# Antibody variants against a Chitinophagaceae PBP domain-containing protein

The target, a PBP domain-containing protein from a Chitinophagaceae bacterium: MKNFLLPILFLLSITVYSQNSELTVIGNKKGVPAQLSTSNLKSIFMGNQPKWSDGSKVIIAMMKFTTDGGKNTCSKLYQKSTTDVTKHWLTVSMKGVIDAPVFFNTAAELQNFVANTAGAIGVFDGTVTASTAKTVLIDGKTSF

The starting antibody Fv: VH: QVQLQESGPGLVKPSQTLSLTCSFSGFLFDEPLMFIGWIRQPSGKGLEWLAYIYADDMKNYNPSLKSRLTISKDTSKNQVSLKITSVTAADTAVYFCARGIRFYADYWGQGTLVTVSS VL: DIQMTQSTSSLSASVGDRVTITCRASQRIGKTLAWYQQKPGKAVKLLIYYASKLQSGVPSRFSGSGSGTDYTLTISSLQQEDFATYFCQQAYDNPWTFGQGTKLEIK

The two are predicted to dock like this:
């Protein structure tokens, strides 16, 4: 009886785990459009639009820059470091035309704030769980 | 409730390094536009900003003192520290730490007196 | 550095008076101005930011106004607890600088 030993082919699968946090945009039902382009979203989050078309105040909600969602927002939406986004908002808020963003530790807190605040728009990593707010489509998609 | 408390040596000899610590409580130092900084006031004189540090570690120094100043934070200890090298009698002052949002200090400590004398 | 000048170093007034304290910047500062109150043995308090916005918890008798280089703090009806030293501060440029202060004293 010949023992047939097959060589064990050891496939070392190097899986590079990319933390691909897609971002979701959530809006209050009052003031916030159901859809935005990516360029319009960036312009709003840069502080270039103080009011919605119905005259309500734009209120920006963001994840704190100590969170993965906040860091991802700075890199994906602003194409800037967290420090450069901080500097941007210090400069913009110096003019007194638009308030600086409100910052949250959790996506749940952000979503609750947006749901309860007219004119509020927020960006976070994760899924919409607030039933009284709307997902804002970005270039027709629920995430970006 | 928000509290800030300064601690320092009280008396420092000329040419030495002055080390100050701000211990804070009642808030997290994680708001992107929040800063903690140091202001001093010589006896019977005005207030002077020295340095401030934002939650993301962005630092600003008074340019006239920049070569002598180092600000740092230790978030695990809820502390912000200031070092002033090569002190002289001109550095004798009450030193305050303060917290602020964007540009304006909304909460101040009580201050600690530092005297530079031989 | 932007110099902040409070031309009046000391001001005497009585309870119930309207008091105005002025501050002049060496250049235009775009309303990036705050007012602070300092009392001996007490923490400094922020009163006014962005030249005219009232800090939370500050009594409505305090108000701020001005633009360009000229700014004012007004106390509409002076109270006993308002006797203090008042400083303006610009936040337009680094370093942030204070006025020399105006001491408000009881007449």
């Amino acid at each position: 009886m010949k023992n047939f030993l097959l060589p064990i082919l050891f496939l070392l699968s190097i899986t590079v785990y990319s933390q691909n946090s897609e971002l979701t945009v959530i809006g209050n039902k009052k003031g916030v459009p159901a859809q935005l382009s990516t360029s319009n979203l960036k312009s709003i989050f840069m502080g270039n639009q103080p009011k919605w078309s119905d005259g309500s105040k734009v209120i920006i909600a963001m994840m704190k820059f100590t969170t993965d969602g906040g860091k991802n927002t700075c890199s994906k939406l602003y194409q800037k470091s967290t420090t450069d986004v901080t500097k941007h908002w210090l400069t913009v808020s110096m003019k007194g035309v638009i308030d600086a963003p409100v910052f949250f530790n959790t996506a749940a807190e952000l979503q609750n704030f947006v749901a309860n605040t007219a004119g509020a728009i927020g960006v976070f990593d994760g899924t919409v769980t607030a039933s009284t707010a709307k997902t804002v489509l970005i270039d027709g998609k629920t995430s970006f | 409730q928000v509290q800030l408390q300064e601690s320092g040596p009280g008396l420092v000899k000329p040419s030495q390094t002055l080390s100050l610590t701000c211990s804070f409580s009642g808030f997290l130092f994680d708001e992107p536009l929040m800063f903690i900084g140091w202001i001093r006031q010589p006896s019977g004189k005005g207030l002077e900003w020295l340095a401030y540090i934002y939650a993301d570690d962005m630092k600003n120094y008074n340019p006239s003192l920049k070569s002598r100043l180092t600000i740092s934070k230790d978030t695990s200890k809820n502390q912000v520290s200031l070092k002033i090298t090569s002190v002289t009698a001109a550095d004798t002052a009450v030193y305050f730490c303060a917290r602020g949002i964007r540009f304006y200090a909304d909460y101040w400590g009580q201050g600690t007196l530092v005297t530079v004398s031989s | 550095d932007i110099q902040m000048t409070q031309s009046t170093s000391s001001l005497s007034a009585s309870v119930g008076d309207r008091v105005t304290i002025t501050c002049r910047a060496s250049q235009r500062i775009g309303k990036t101005l705050a007012w602070y109150q300092q009392k001996p043995g007490k923490a400094v308090k922020l009163l006014i930011y962005y030249a005219s916005k009232l800090q939370s918890g500050v009594p409505s008798r305090f108000s701020g106004s001005g633009s360009g280089t000229d700014y004012t703090l007004t106390i509409s009806s002076l109270q006993q607890e308002d006797f203090a030293t008042y400083f303006c501060q610009q936040a337009y440029d680094n370093p942030w600088t204070f006025g020399q202060g105006t001491k408000l004293e009881i007449k």

HC and LC mark the antibody's heavy and light chains, each numbered sequentially. The site centred on a target helix presenting Thr83, Thr86, Lys87 and the hydrophobic Trp89, Leu90 and Met94, with Lys64, Phe65 and Phe103 alongside. CDR-H1 bridged the helix and this neighbouring patch, CDR-H2 covered the helix's polar beginning, and CDR-H3 and the LC gathered toward its far end.

All structures and outcomes here were computed, so each verdict reflects a prediction about the interface and no measurement of binding. Each step was compared with the baseline, the best design up to that point.

## CDR-H1 and the helix face

Step 1 changed HC Pro32 to Met in CDR-H1, and predicted affinity was much lower. The proline had rested against target Phe65 and Phe103, whereas the variant could not be placed reliably. Proline is compact and restrains the backbone, and a flexible methionine may have given up both advantages.

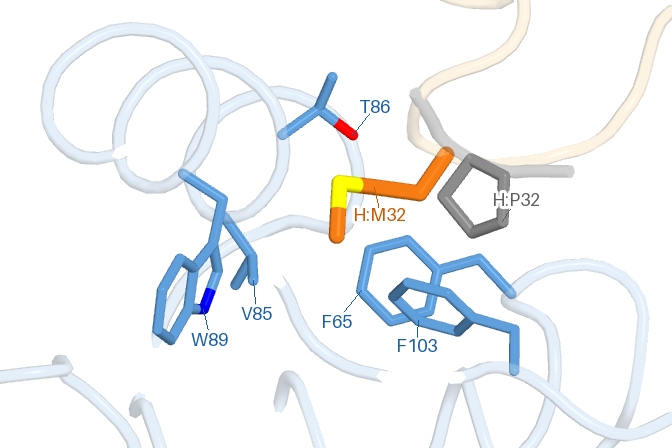
HC Pro32 to Met near target Phe65, Trp89 and Phe103, with the old side chain gray, the new one orange and target residues blue. Dashes in these pictures mark polar contacts in a single prediction; only those that persist from model to model count as bonds in the text.

In step 2, HC Met58 to Tyr in CDR-H2 was computed to be favorable. Tyrosine kept methionine's contacts with target Thr83 and Lys87 and also reached Leu90, so its broad ring probably covered the helix better. Nearby, HC Asp56 now hydrogen-bonded to target Thr83 through its own backbone. HC Tyr58 entered the baseline.

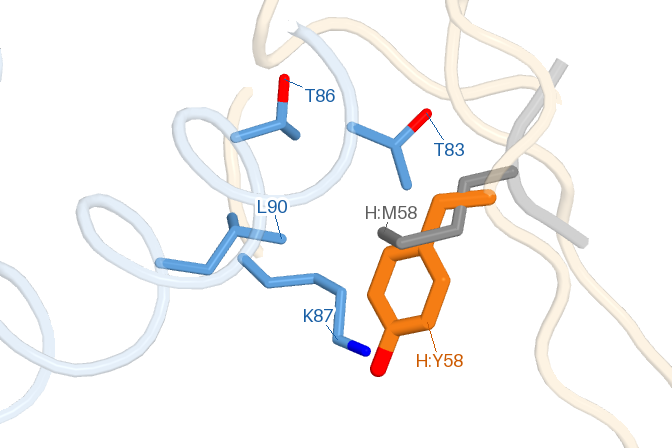
HC Met58 to Tyr beside target Thr83, Lys87 and Leu90.

Step 3 combined HC Pro32 to Tyr with LC Tyr50 to Glu, and the predicted effect was strongly negative. The proline had lain against target Lys64, Phe65 and Phe103, while LC Tyr50, in CDR-L2, only grazed target Met94, Lys95 and Gly96. No dependable model of the complex emerged. Step 1 made the loss of proline a suspect, but the new charge could also have contributed.

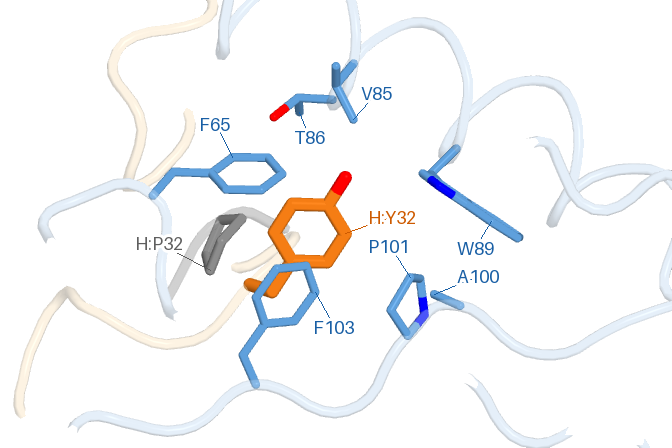
HC Pro32 to Tyr among target Phe65, Trp89 and Phe103.

Step 4, HC Tyr58 to Glu with HC Arg102 to Met in CDR-H3, was expected to hurt badly. Both original residues had contacted target Leu90, and the tyrosine also covered target Thr83 and Lys87. Uncovering the leucine was a plausible cost, although the variant's placement was too uncertain to show it.

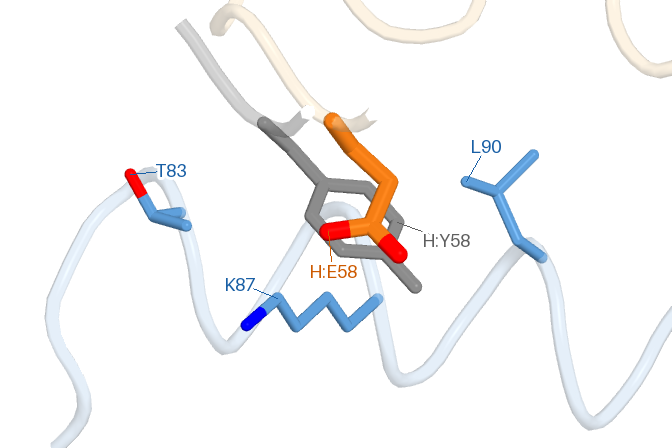
HC Tyr58 to Glu with target Thr83, Lys87 and Leu90.

## The light-chain edge

Step 5 changed LC Tyr50 to Leu and lowered predicted affinity. Where tyrosine had brushed target Met94, Lys95 and Gly96, leucine brushed only Met94, and the backbone hydrogen bond from HC Asp56 to target Thr83 also disappeared. Such faint local contacts did not clearly explain the result.

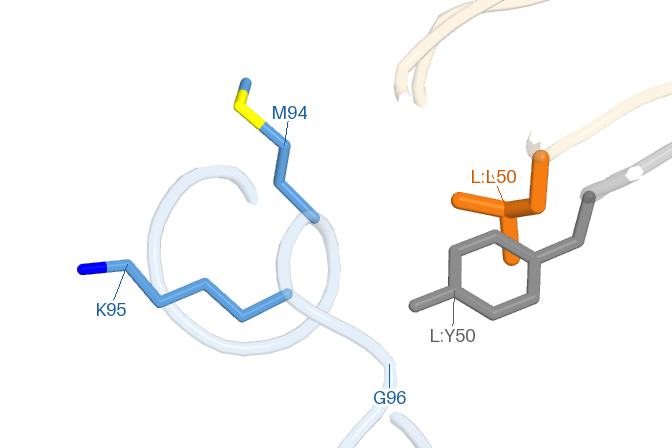
LC Tyr50 to Leu beside target Met94, Lys95 and Gly96.

## Around target Phe65 and the start of the helix

In step 6, HC Pro32 to Phe with HC Leu33 to Met was computed to be highly unfavorable. Phenylalanine left target Lys64, kept Phe65 and Phe103, and spread onto Thr86, Trp89, Ala100 and Pro101. Methionine retained leucine's contacts with target Trp89 and Leu90 but not Thr86. The salt bridge from HC Glu31 to target Lys64 was lost, as were the hydrogen bonds between HC Asp56 and target Thr83, suggesting that the added bulk displaced useful neighbours.

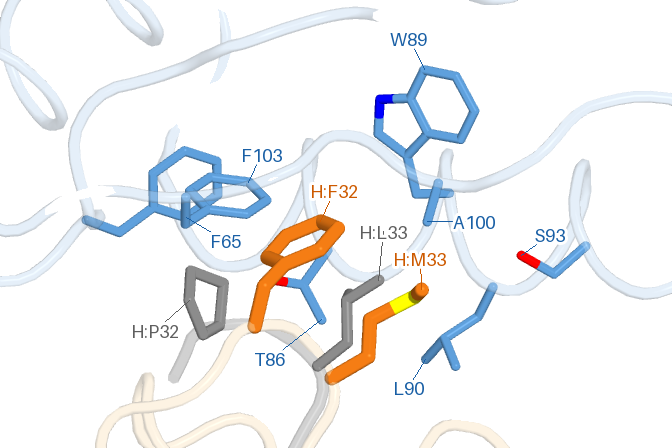
HC Pro32 to Phe and HC Leu33 to Met among target Phe65, Trp89, Leu90 and Phe103.

Predicted affinity was higher after step 7, HC Asp56 to Glu in CDR-H2. Aspartate had hydrogen-bonded to target Thr83 and Thr86. Glutamate kept its backbone bond to Thr83, left Thr86, and lay against target Phe65 and Thr82, hydrogen-bonding to the latter. The extra methylene apparently let the same charge reach a better position. Although HC Pro32 lost contact with target Lys64, HC Glu56 joined Tyr58 in the baseline.

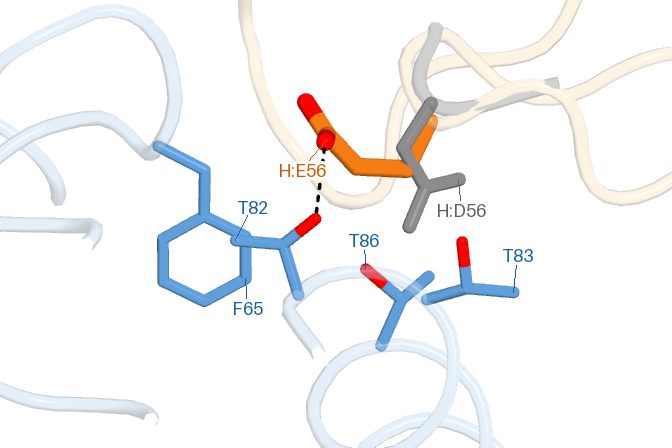
HC Asp56 to Glu with target Phe65, Thr82, Thr83 and Thr86.

Step 8 paired HC Leu33 to Phe with HC Arg102 to Gly, and the predicted effect was negative. Phenylalanine met the same target residues as leucine (Thr86, Trp89, Leu90 and Phe103), while glycine surrendered most of arginine's contact with Leu90. Neighbouring contacts shifted too: HC Pro32 traded target Phe65 for Lys64, and HC Glu56 bonded to target Thr82 through its backbone instead of its side chain. Either substitution could have been responsible.

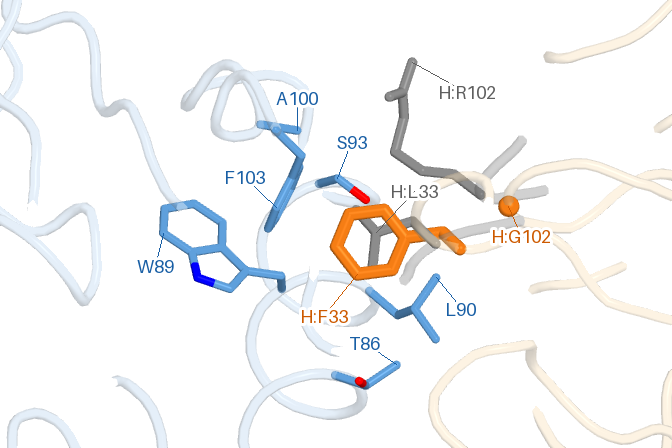
HC Leu33 to Phe and HC Arg102 to Gly near target Thr86, Trp89, Leu90 and Phe103.

Step 9, HC Pro32 to Val, was expected to hurt greatly. Valine preserved the contacts with target Phe65 and Phe103 and added Thr86, so lost contacts could not explain the result. That so small a hydrophobic residue fared poorly pointed to proline's ring shape or its hold on the loop backbone.

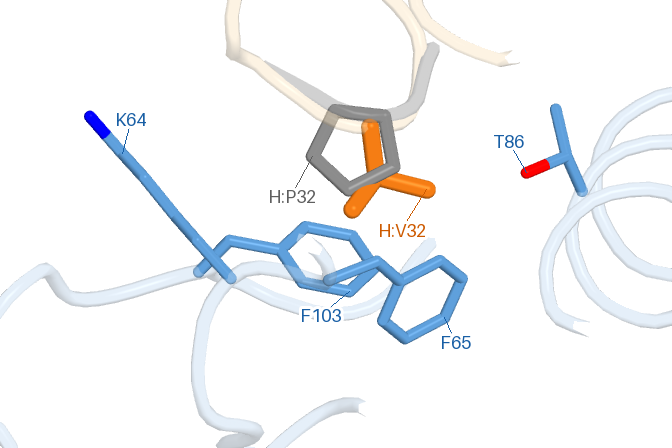
HC Pro32 to Val beside target Lys64, Phe65, Thr86 and Phe103.

## Target Lys64 and the CDR-H1 and CDR3 loops

Step 10 made HC Glu31 to Asp and HC Arg102 to Lys, leaving predicted affinity essentially unchanged. The shorter aspartate lost the salt bridge to target Lys64 and merely skimmed target Phe103. Lysine lay against target Leu90 as arginine had, and HC Leu33 slipped off target Thr86. The bridge may have been dispensable, or the two effects may have cancelled. Neither substitution was kept at this step.

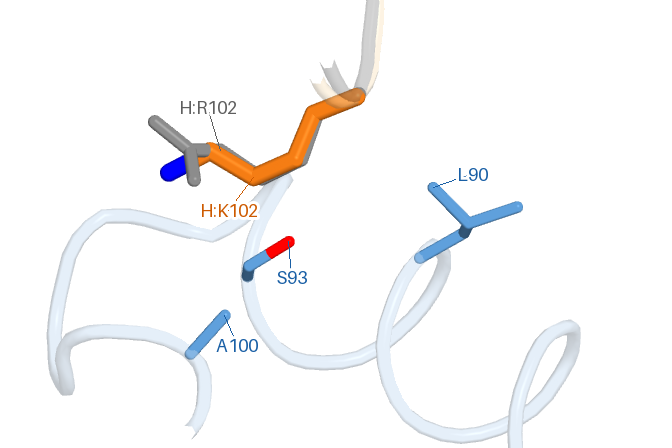
HC Arg102 to Lys near target Leu90, Ser93 and Ala100.

With step 11, HC Pro32 to Phe alone, predicted affinity fell sharply. The ring added target Trp89, Ala100 and Pro101 to proline's Phe65 and Phe103. However, HC Glu31 lost its bridge to target Lys64, HC Leu33 its contact with target Thr86, and HC Glu56 its hydrogen bond to target Thr82. The phenylalanine was thus costly even without the methionine of step 6, probably because the loop no longer sat as it had with proline.

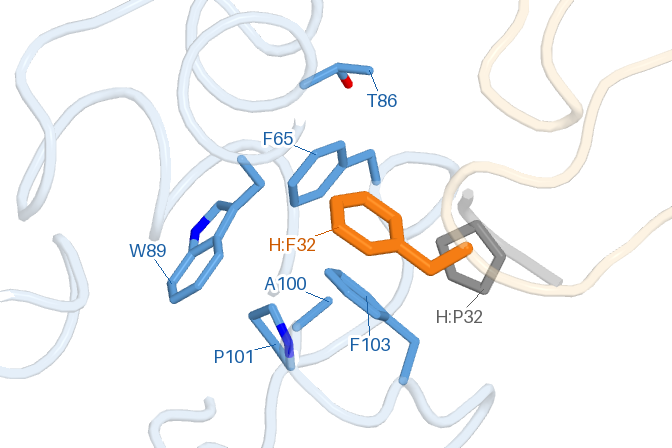
HC Pro32 to Phe among target Phe65, Trp89, Pro101 and Phe103, with the old binder laid onto the new pose.

Step 12 took HC Asp30 to Lys in CDR-H1 and was computed to be very unfavorable. Aspartate had formed a salt bridge with target Lys64, and the variant had no trustworthy placement. Reversing the charge presumably turned an attraction into a repulsion between two lysines.

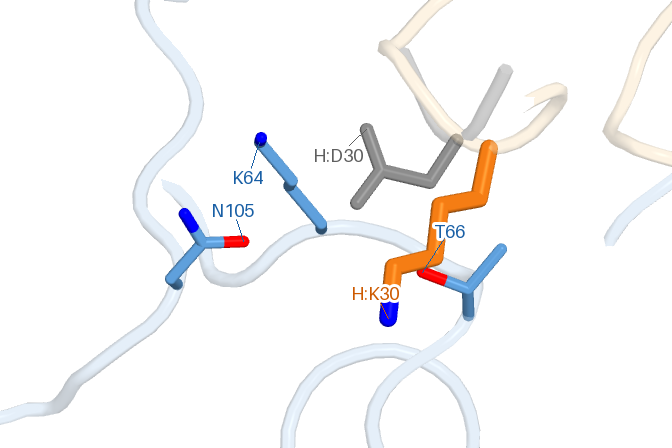
HC Asp30 to Lys with target Lys64, Thr66 and Asn105.

Step 13 combined HC Arg102 to Lys with LC Ala91 to Ser in CDR-L3, and the predicted effect was positive. Lysine still met target Leu90, and serine, like alanine, hardly reached target Met94. The gains lay next door, where HC Phe103 settled against target Ser93 and LC Tyr92 against target Met94, perhaps through a subtle reseating of both loops. Neither substitution was tried alone, so the credit belonged to the pair, and both entered the baseline.

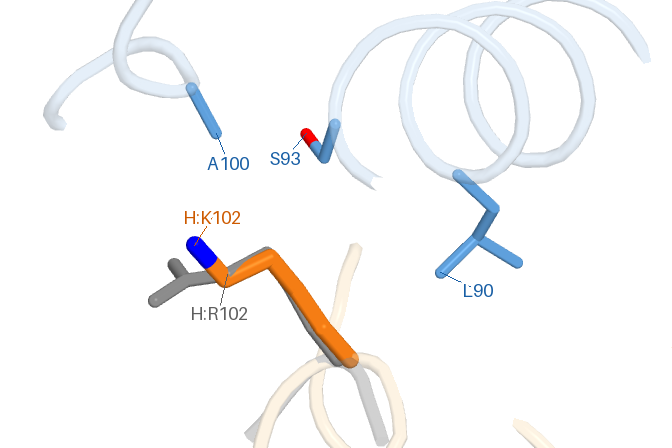
HC Arg102 to Lys beside target Leu90, Ser93 and Ala100.

## Target Lys87 and the hydrophobic surfaces

In step 14, HC Tyr58 to Asp gave much lower predicted affinity. Tyrosine had spanned target Lys87 and Leu90, but aspartate reached only Lys87. A short, charged side chain was probably a poor replacement for a ring over this partly hydrophobic surface.

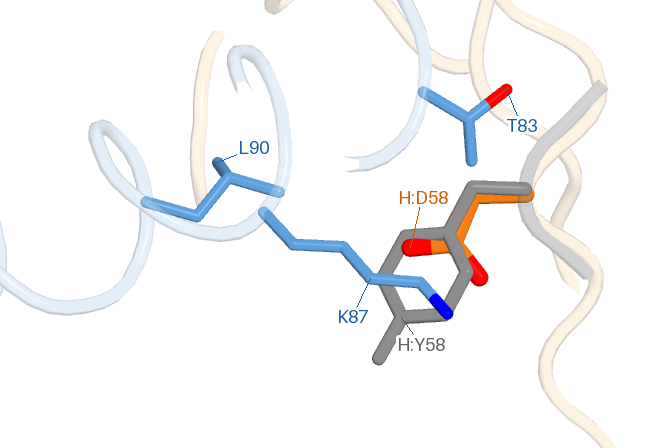
HC Tyr58 to Asp with target Thr83, Lys87 and Leu90.

Step 15, HC Tyr58 to Glu alone, had a large negative predicted effect. Glutamate formed a salt bridge with target Lys87 but gave up the ring's packing against Lys87 and Leu90, and HC Glu56 lost its packing against target Thr82. An ion pair must pay to shed water, and this one apparently could not make up for the lost nonpolar contact.

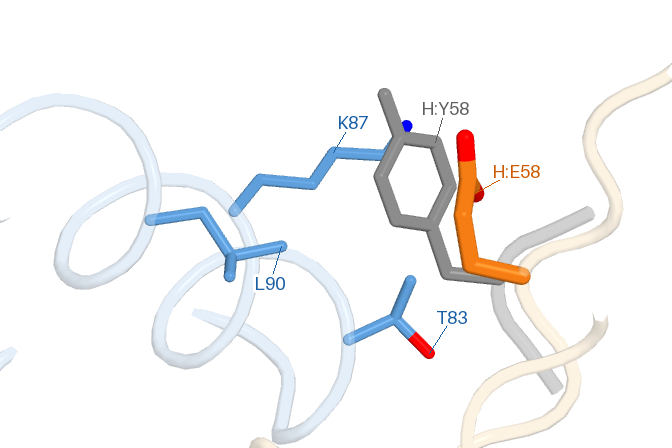
HC Tyr58 to Glu beside target Thr83, Lys87 and Leu90.

Step 16 joined HC Pro32 to Gly with LC Tyr92 to Phe, a pair expected to hurt severely. Glycine left target Phe65 and scarcely reached Phe103, while the CDR-L3 phenylalanine kept tyrosine's contact with target Met94. CDR-H2 gained contacts with target Thr83 and Thr86, but HC Glu56 lost its hold on target Thr82. A loosened CDR-H1 would fit the other proline replacements, though the missing LC hydroxyl could not be excluded as a cause.

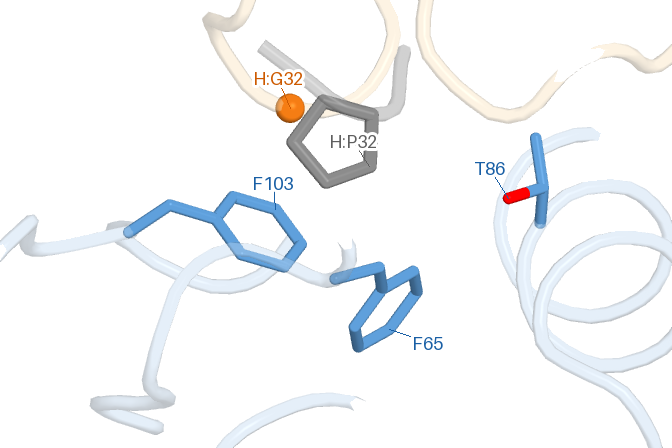
HC Pro32 to Gly near target Phe65, Thr86 and Phe103.

## The whole interface

The best design was the baseline from step 13, carrying HC Asp56 to Glu, HC Met58 to Tyr, HC Arg102 to Lys and LC Ala91 to Ser. Its predicted affinity was far higher than that of the start, and its interface was modelled with confidence.

Its sequence: VH: QVQLQESGPGLVKPSQTLSLTCSFSGFLFDEPLMFIGWIRQPSGKGLEWLAYIYAEDYKNYNPSLKSRLTISKDTSKNQVSLKITSVTAADTAVYFCARGIKFYADYWGQGTLVTVSS VL: DIQMTQSTSSLSASVGDRVTITCRASQRIGKTLAWYQQKPGKAVKLLIYYASKLQSGVPSRFSGSGSGTDYTLTISSLQQEDFATYFCQQSYDNPWTFGQGTKLEIK

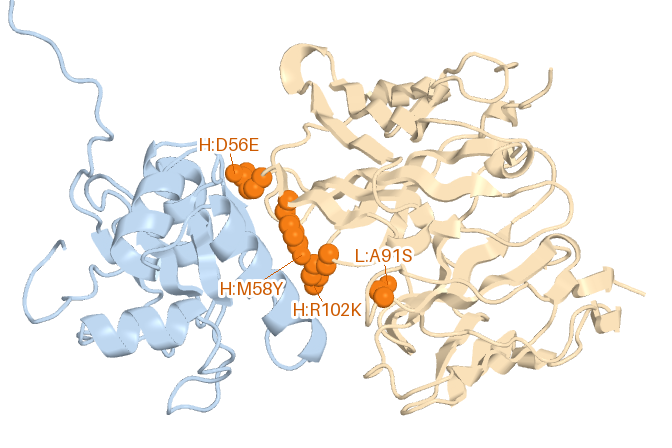
The final complex, with the target pale blue, the binder pale orange and the side chains that differ from the start as orange spheres.

In CDR-H1, the predictions favored an acidic HC Asp30 facing target Lys64, with HC Glu31 a seemingly less critical partner. They also favored HC Pro32 against target Phe65 and Phe103, followed by a hydrophobic HC Leu33 over target Trp89 and Leu90. In CDR-H2, they preferred a glutamate at HC 56, long enough to reach target Thr82, and a tyrosine ring at HC 58 across target Lys87 and Leu90. Farther along the helix, the best model paired HC Lys102 on target Leu90 with LC Ser91, set aromatic HC Phe103 and LC Tyr92 against target Met94, and kept LC Tyr50, now hydrogen-bonded to the backbone of target Lys95.

The predictions argued against replacing HC Pro32, putting a positive charge at HC 30 or an acid at HC 58, and exchanging LC Tyr50 for leucine. Extra contacts or a new salt bridge did not raise predicted affinity when they came at the expense of the proline or of the ring covering target Leu90.